A leucine exposed on a helix of RNA polymerase subunit sigma-70, from Bacillota, marks the site considered here, offering a hydrophobic surface beside a polar patch of asparagines. An 83-residue minibinder is modelled against this site, chiefly through its first and fourth helices. All structures and binding effects described here are computed rather than measured.

The target sequence is: MRKVDKGVIKDEKSIIKDDLIAQLAIKGATQKFYISLVDDYVSLWQIKNNLIEDIEKRGVSVEYNNGGGQKGYKKNDSIAELNKTNAQMLKILSELGLRGADIKSCDIDDEL

The binder begins as: GGDDDEEEEQLKAVRAIIKIQDKIQEAFIKGDDKKLSADTIMKIIDEELGKVDDDLSDAVTEVFMGDNFKEYFEIVKEILKDN

Predicted complex (target, then binder):
């Protein structure tokens, strides 16, 4: 068995987006700003993967040139950017309320 | 100086933390019938640290609590306070 299209078939980015939209639809959260948040999440997911690839290629310390032909080493900026990207992604997931049942969609905590 | 060994160990620690972060985010997306909780996060961390040796586990702990990943860790703590 061989695949005909290895990179054109529904990729992981599209799967993540469809899953998020489906869960939002179940909750009735269909306003455009929710969809915009999902688009932002998917874009950050791609950025995250690009940053991971850079860290694997260049490591945690990278050579830099200060514009005068001088060379030095500094921490790979992709590590800090990756952490910020993952933090933003997690914040979006929290704002979408995709942790299973929505705590505030029910009267239970008011009565109990 | 012997700085090169520290750099390799830090890269391995970064890889382990990335995997932990991936699994935390996957738990959010799957829509499990359980809410994200401190227990779930500790299980993910313990599972990934159990796959590495003790020296790498110490390096992951240091990096995870360090400035490079502090912002992510603070957001996780904030979400856990809501649960």
């Amino acid at each position: 068995m061989r695949k005909v299209d290895k990179g054109v078939i529904k990729d992981e980015k599209s799967i993540i987006k469809d899953d998020l939209i489906a869960q939002l639809a179940i909750k009735g959260a269909t306003q455009k700003f929710y969809i915009s948040l999902v688009d932002d999440y998917v874009s950050l997911w791609q950025i995250k993967n690009n940053l991971i690839e850079d860290i694997e290629k260049r490591g945690v310390s990278v050579e830099y040139n200060n514009g005068g032909g001088q060379k030095g080493y500094k921490k790979n900026d992709s590590i800090a950017e990756l952490n910020k990207t993952n933090a933003q992604m997690l914040k979006i997931l929290s704002e979408l309320g995709l942790r299973g049942a929505d705590i505030k969609s029910c009267d239970i905590d008011d009565e109990l | 100086g012997g700085d090169d060994d520290e750099e390799e160990e830090q890269l391995k620690a970064v890889r382990a933390i990335i995997k932990i972060q991936d699994k935390i985010q996957e738990a959010f997306i799957k829509g499990d019938d359980k809410k994200l909780s401190a227990d779930t996060i500790m299980k993910i961390i313990d599972e990934e640290l159990g796959k590495v040796d003790d020296d790498l586990s110490d390096a992951v702990t240091e990096v995870f609590m360090g400035d490079n990943f502090k912002e992510y860790f603070e957001i996780v703590k904030e979400i856990l306070k809501d649960n």

Each step makes one or more replacements in the parent sequence, meaning the best design up to that point. Replacements always belong to the binder.

The first step examines L11N, Y72I and I79A, and predicted binding is greatly diminished. In the parent, L11 of helix 1 rests on target V60, while in helix 4, Y72 covers target N86, A87 and L90, and I79 meets target L90 and S94. The variant cannot be placed reliably. Loss of nonpolar surface is a plausible cause, though no single replacement can be blamed.

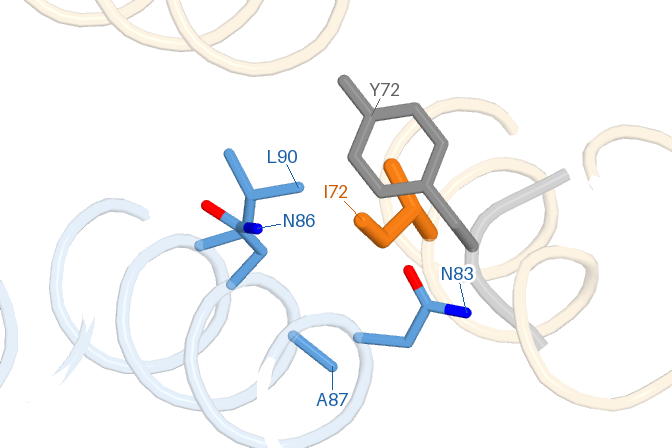
Y72I, with the old side chain in gray, the new one in orange, and target N83, N86, A87 and L90 in blue. These views use one predicted model apiece and draw its polar contacts as dashes; a bond that most other predictions lack is treated as absent in the text.

With F28H and N83Y, engagement with the target likely fades sharply. F28 of helix 1 originally lies against target L90, L93, L98 and R99, and the binder's terminal N83 hydrogen-bonds to that arginine. No dependable arrangement emerges afterwards. Histidine may be too polar for this leucine-rich patch, but its effect is entangled with that of the tyrosine.

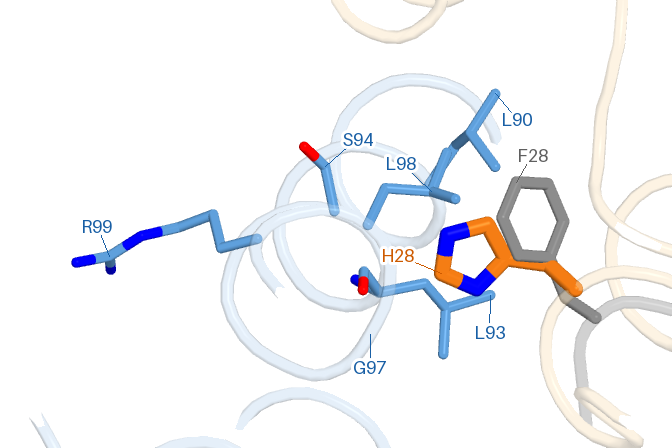
F28H among target L90, L93, L98 and R99.

Under L11D, Q25N and V76A, modelled binding is much worse. The replacements put a charge where L11 meets target V60, shorten the helix 1 glutamine that hydrogen-bonds to target K48 and N86, and trim a helix 4 valine that grazes target L90. Any of these could contribute, and the binder's position becomes uncertain.

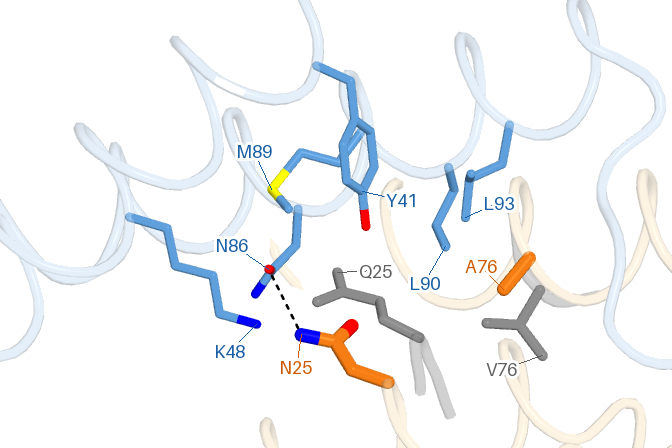
Q25N and V76A with target K48, N86 and L90.

Carrying G66E and N83Q, the binder is expected to outbind the parent sequence, and both replacements are kept. Loop position 66 has no stable target contact before or after. Q83 preserves the hydrogen bond to target R99 and also packs against it, perhaps through its extra methylene, while binder N68 gains packing on target N83. The benefit belongs to the pair.

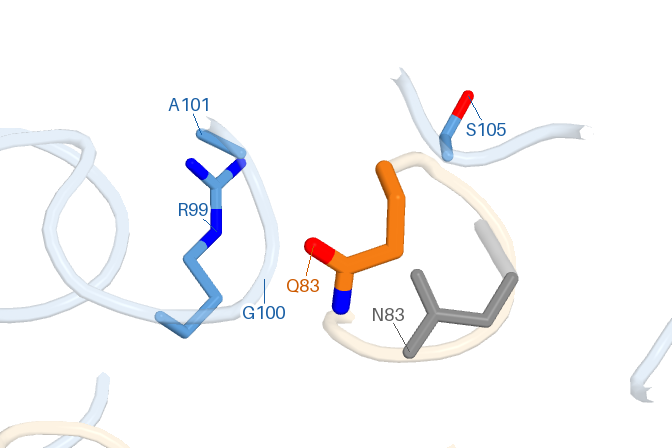
N83Q near target R99, G100 and A101, with the old binder superposed on the new pose.

F28D is examined next, and it diminishes predicted binding. Aspartate stays against target R99 and forms a salt bridge with it, but gives up the ring's contacts with target L90 and L93. The ion pair apparently does not compensate for uncovering these leucines.

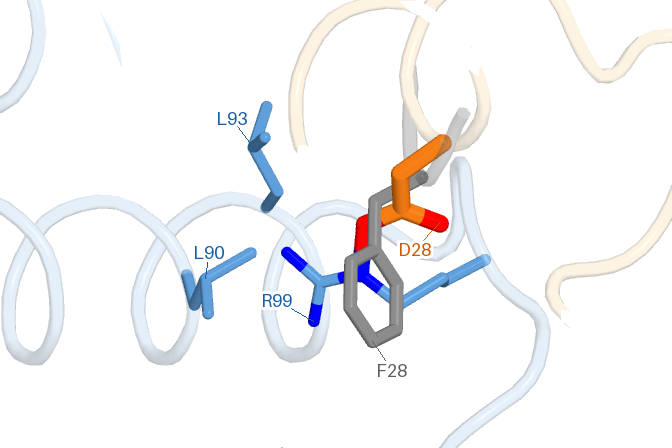
F28D beside target L90, L93 and R99.

With E8R, I29K and N68S, engagement likely intensifies, and this variant becomes the parent sequence. Position 8 of helix 1 makes no lasting contact either way. Further along, K29 packs on target L20 and L93 as isoleucine does, presumably through its aliphatic stem, although a backbone hydrogen bond to target Q23 disappears. In helix 4, S68 keeps packing on target A80 and N83, loses target I79, and hydrogen-bonds to target N83 in place of the earlier backbone bond. Which replacement helps is unresolved.

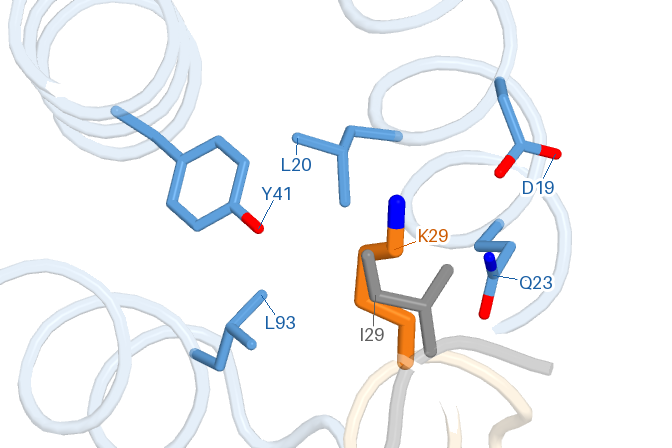
I29K with target L20, Q23, Y41 and L93.

Under D82N, computed binding is better, and the replacement is carried forward. Neither residue, at the end of helix 4, holds a steady target contact, and a salt bridge that the parent forms between binder E66 and target K75 is lost. The contacts do not explain the gain, though removing a charge from an acidic binder may matter.

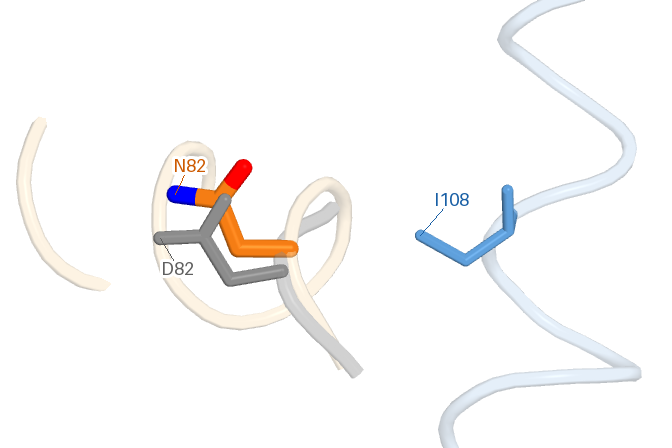
D82N and target I108, with the old binder superposed on the new pose.

With I79L included, the binder is predicted to track the parent sequence closely, and I79 stays. Leucine meets the same target residues, L90 and S94, suggesting that either isomer fits. The E66 salt bridge returns, while binder I75 and V76 lose their packing on target A87 and L90, respectively.

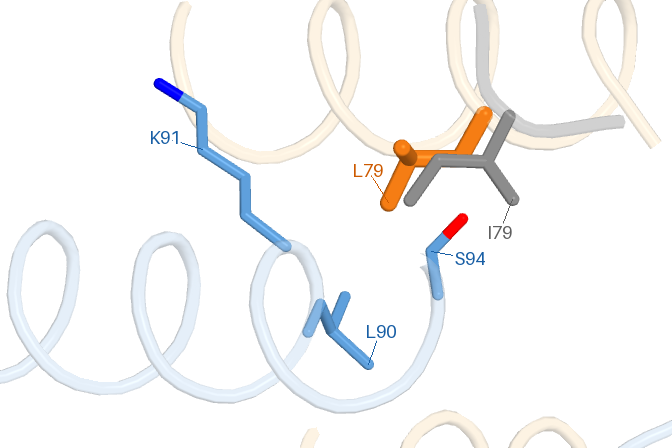
I79L against target L90, K91 and S94.

Here Q25I is examined, and modelled binding is essentially unaffected, so it is not adopted. Glutamine hydrogen-bonds to target N86 and packs against target N86, L90 and L93. Isoleucine instead lies on target M89 and L90, and binder I24 also reaches that leucine. Nonpolar contact seems able to offset the lost hydrogen bond.

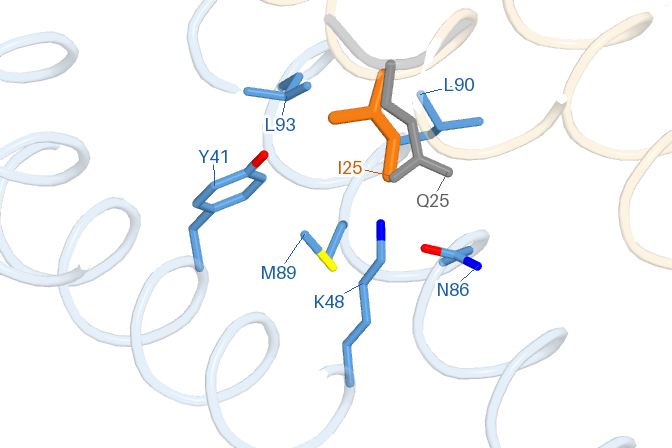
Q25I among target N86, M89, L90 and L93.

The D5L variant's engagement likely remains steady, and the parent is retained. Position 5, early in helix 1, has no persistent target contact with either side chain. Contacts elsewhere rearrange, with binder Q25 gaining a hydrogen bond to target K48 but losing packing on target N86, to no evident net effect.

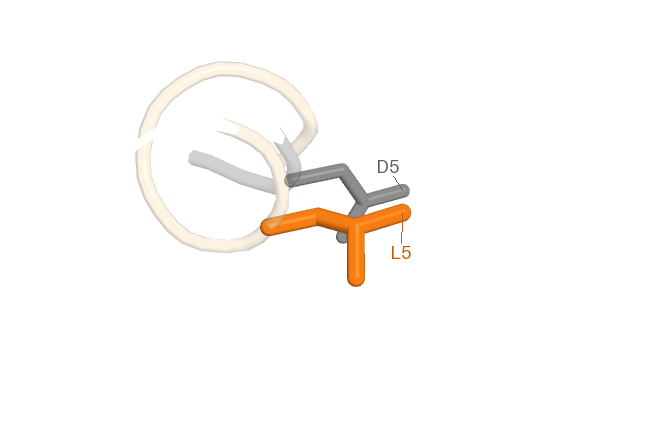
D5L, with no target residue near enough to draw.

Under R15Q, L36F and Y72L, predicted binding is far worse. Glutamine removes the helix 1 charge that pairs with target E56, phenylalanine enlarges a loop residue that brushes target R99, and leucine replaces the ring lying over target N86, A87 and L90. No reliable complex results, so the lost salt bridge and aromatic surface remain only candidate explanations.

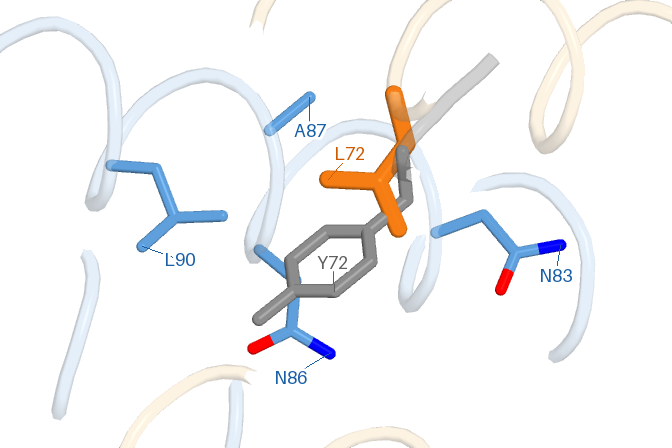
Y72L with target N83, N86, A87 and L90.

With F28E alone, the binder is expected to underperform the parent sequence by a wide margin. F28 rests on target L90 in this parent, whereas the glutamate variant has no well-defined placement. Together with F28D, this suggests that the position needs hydrophobic character, despite the positive charge of nearby target R99.

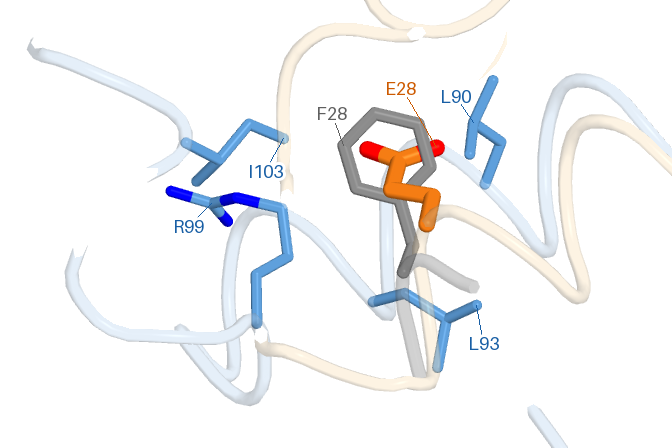
F28E near target L90, L93 and R99, with the variant superposed on the earlier design's pose.

Q10E, L80E and K81R are examined together, and computed binding is greatly diminished. Position 10 of helix 1 still touches target V60, and positions 80 and 81 of helix 4 have no stable target contact in either design. Yet the binder shifts: its V14 leaves target I55, and its Q25 trades target N86 for a hydrogen bond to target Y41. Added negative charge or disturbed packing within the binder could be responsible.

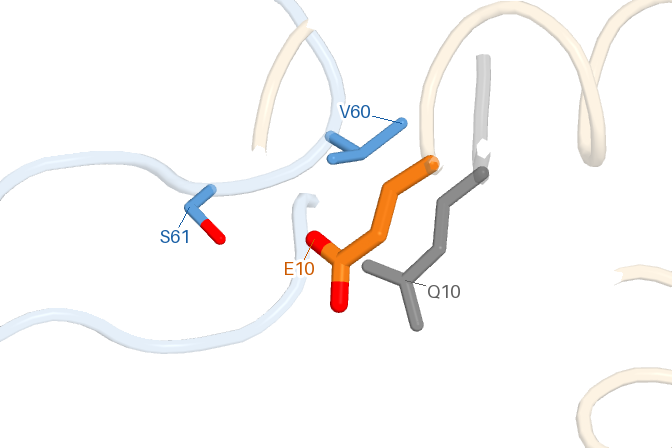
Q10E beside target V60 and S61.

With D46E, D54K and V60A, engagement likely holds steady, and none is kept. These binder positions, in helix 2, a loop and helix 3, make no sustained contact with the target before or after, which may explain the tolerance. Binder E66 regains its salt bridge to target K75, while binder F69 loses its packing on target N83.

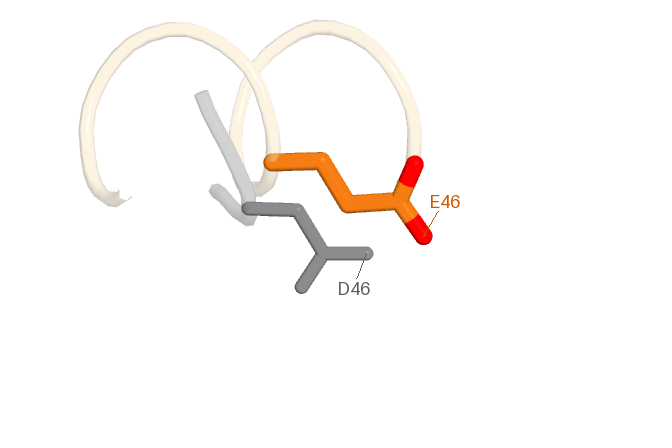
D46E, with no target residue within drawing range.

Under E7I, Q10E and E66R, modelled binding is much worse. In the parent, E7 of helix 1 skims target residues R58 to S61, Q10 rests on target V60, and E66 lightly touches target K75, A80 and N83. The binder moves, none of the new residues holds a contact, and its V14 leaves target I55 and I79. Arginine might be repelled by target K75, but Q10E is also suspect, having now accompanied both shifts.

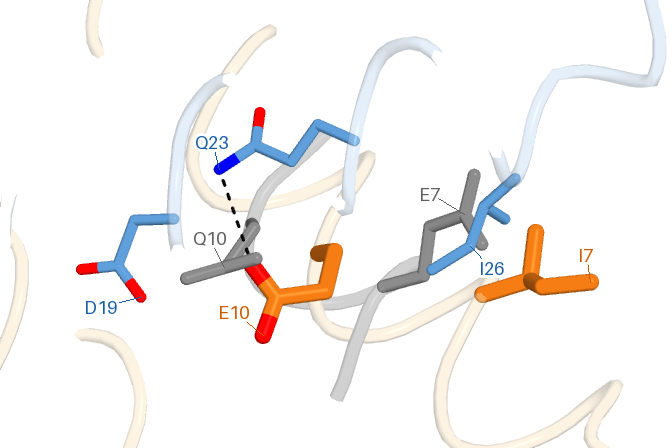
Q10E and E7I with target D19, Q23 and I26, the old binder being superposed on the new pose.

As long as Q21E and F69A are included, the binder is predicted to fall far below the parent sequence. Q21 of helix 1 hydrogen-bonds to target N83 and N86 and packs on the latter, whereas glutamate keeps only the bond to N86. In helix 4, alanine scarcely reaches target N83, on which F69 rests. A carboxylate cannot donate hydrogen bonds as an amide does, so both replacements plausibly weaken the hold on this asparagine.

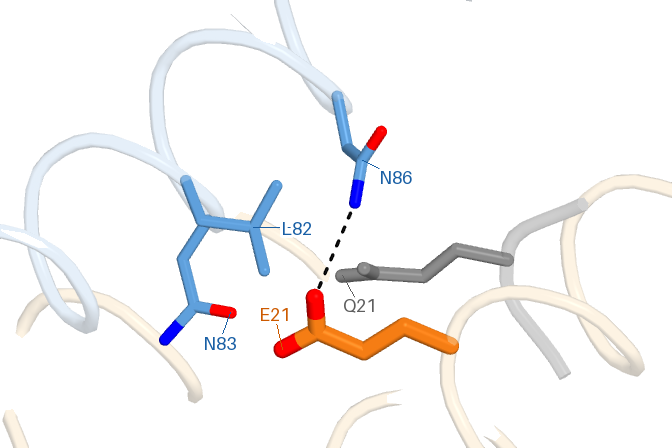
Q21E with target L82, N83 and N86.

When D3L is examined, predicted binding is about the same, and the parent stands. Neither side chain at the start of helix 1 engages the target steadily, so the added hydrophobic surface presumably has nothing to cover.

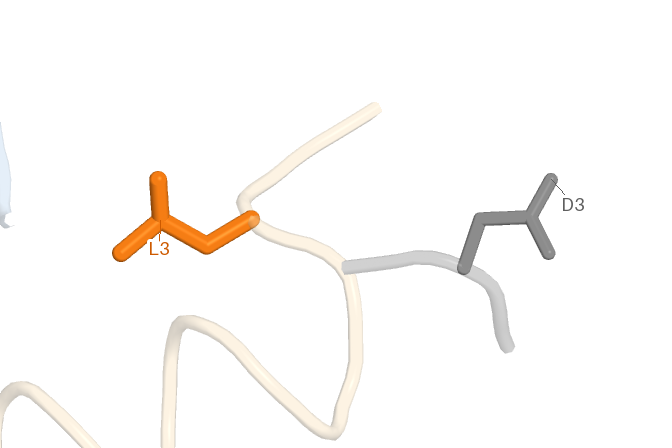
D3L, with the old binder superposed on the new pose and no target residue close enough to show.

The S68Y variant's engagement likely stays level, and serine is retained. Serine hydrogen-bonds to target N83 and lies against target A80, N83 and K84, while tyrosine lies on target I79 and A80. Binder K29 and G31 gain backbone hydrogen bonds to target Q23, but binder V14 loses target I55 and I79. These exchanges appear to balance.

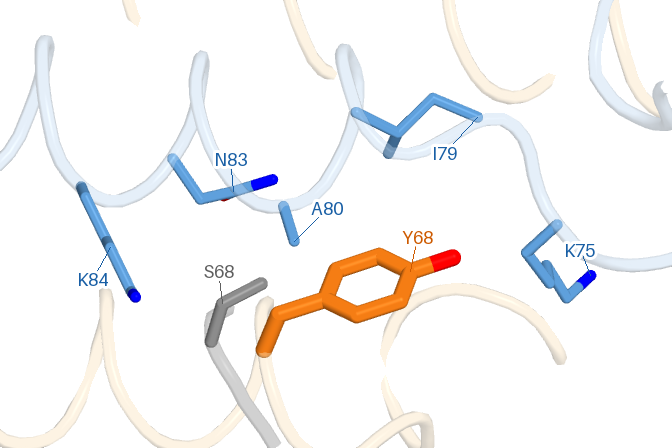
S68Y among target I79, A80, N83 and K84.

Under Q21M, K29V and E66Y, computed binding is worse. M21 packs on target N86 without the glutamine's hydrogen bonds. V29 stays on target L93 and adds a backbone bond to target Q23, and Y66 reaches target K75 and I79. Meanwhile binder V14 and Q25 lose some packing. The missing amide at position 21 may outweigh the new contacts, although it is not tested alone.

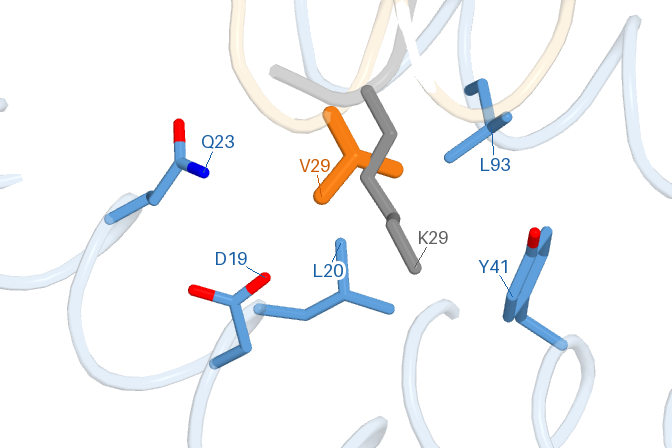
K29V with target L20, Q23, Y41 and L93.

The best design overall carries E8R, I29K, G66E, N68S, D82N and N83Q, and is predicted to bind far better than the starting design.

Its sequence is: GGDDDEEREQLKAVRAIIKIQDKIQEAFKKGDDKKLSADTIMKIIDEELGKVDDDLSDAVTEVFMEDSFKEYFEIVKEILKNQ

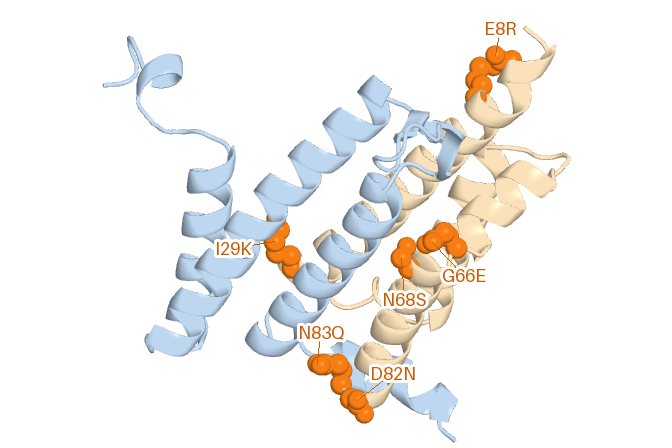
The whole final complex, with the target in pale blue, the binder in pale orange, and side chains that differ from the start as orange spheres.

The predictions favor a binder that covers target L90 and its neighbors with hydrophobic side chains, supplied here by F28, Y72, I75, V76 and I79. The evidence is most direct for F28, while position 79 accepts leucine as well as isoleucine. Beside this patch, target N83 and N86 are met by the binder's Q21 amide, S68 and aromatic F69, although position 68 tolerates tyrosine and nearby position 25 takes glutamine or isoleucine. Along helix 1, the favored design keeps nonpolar L11, V14 and I18, and pairs R15 with target E56 and D22 with target K48. At its C terminus, it has asparagine rather than aspartate at position 82, and Q83 against target R99.

The clearest thing to avoid is an acidic residue at binder position 28. Combined replacements also argue, less decisively, against glutamate at 10, polar residues at 11, loss of the amide at 21, and loss of the rings at 69 and 72.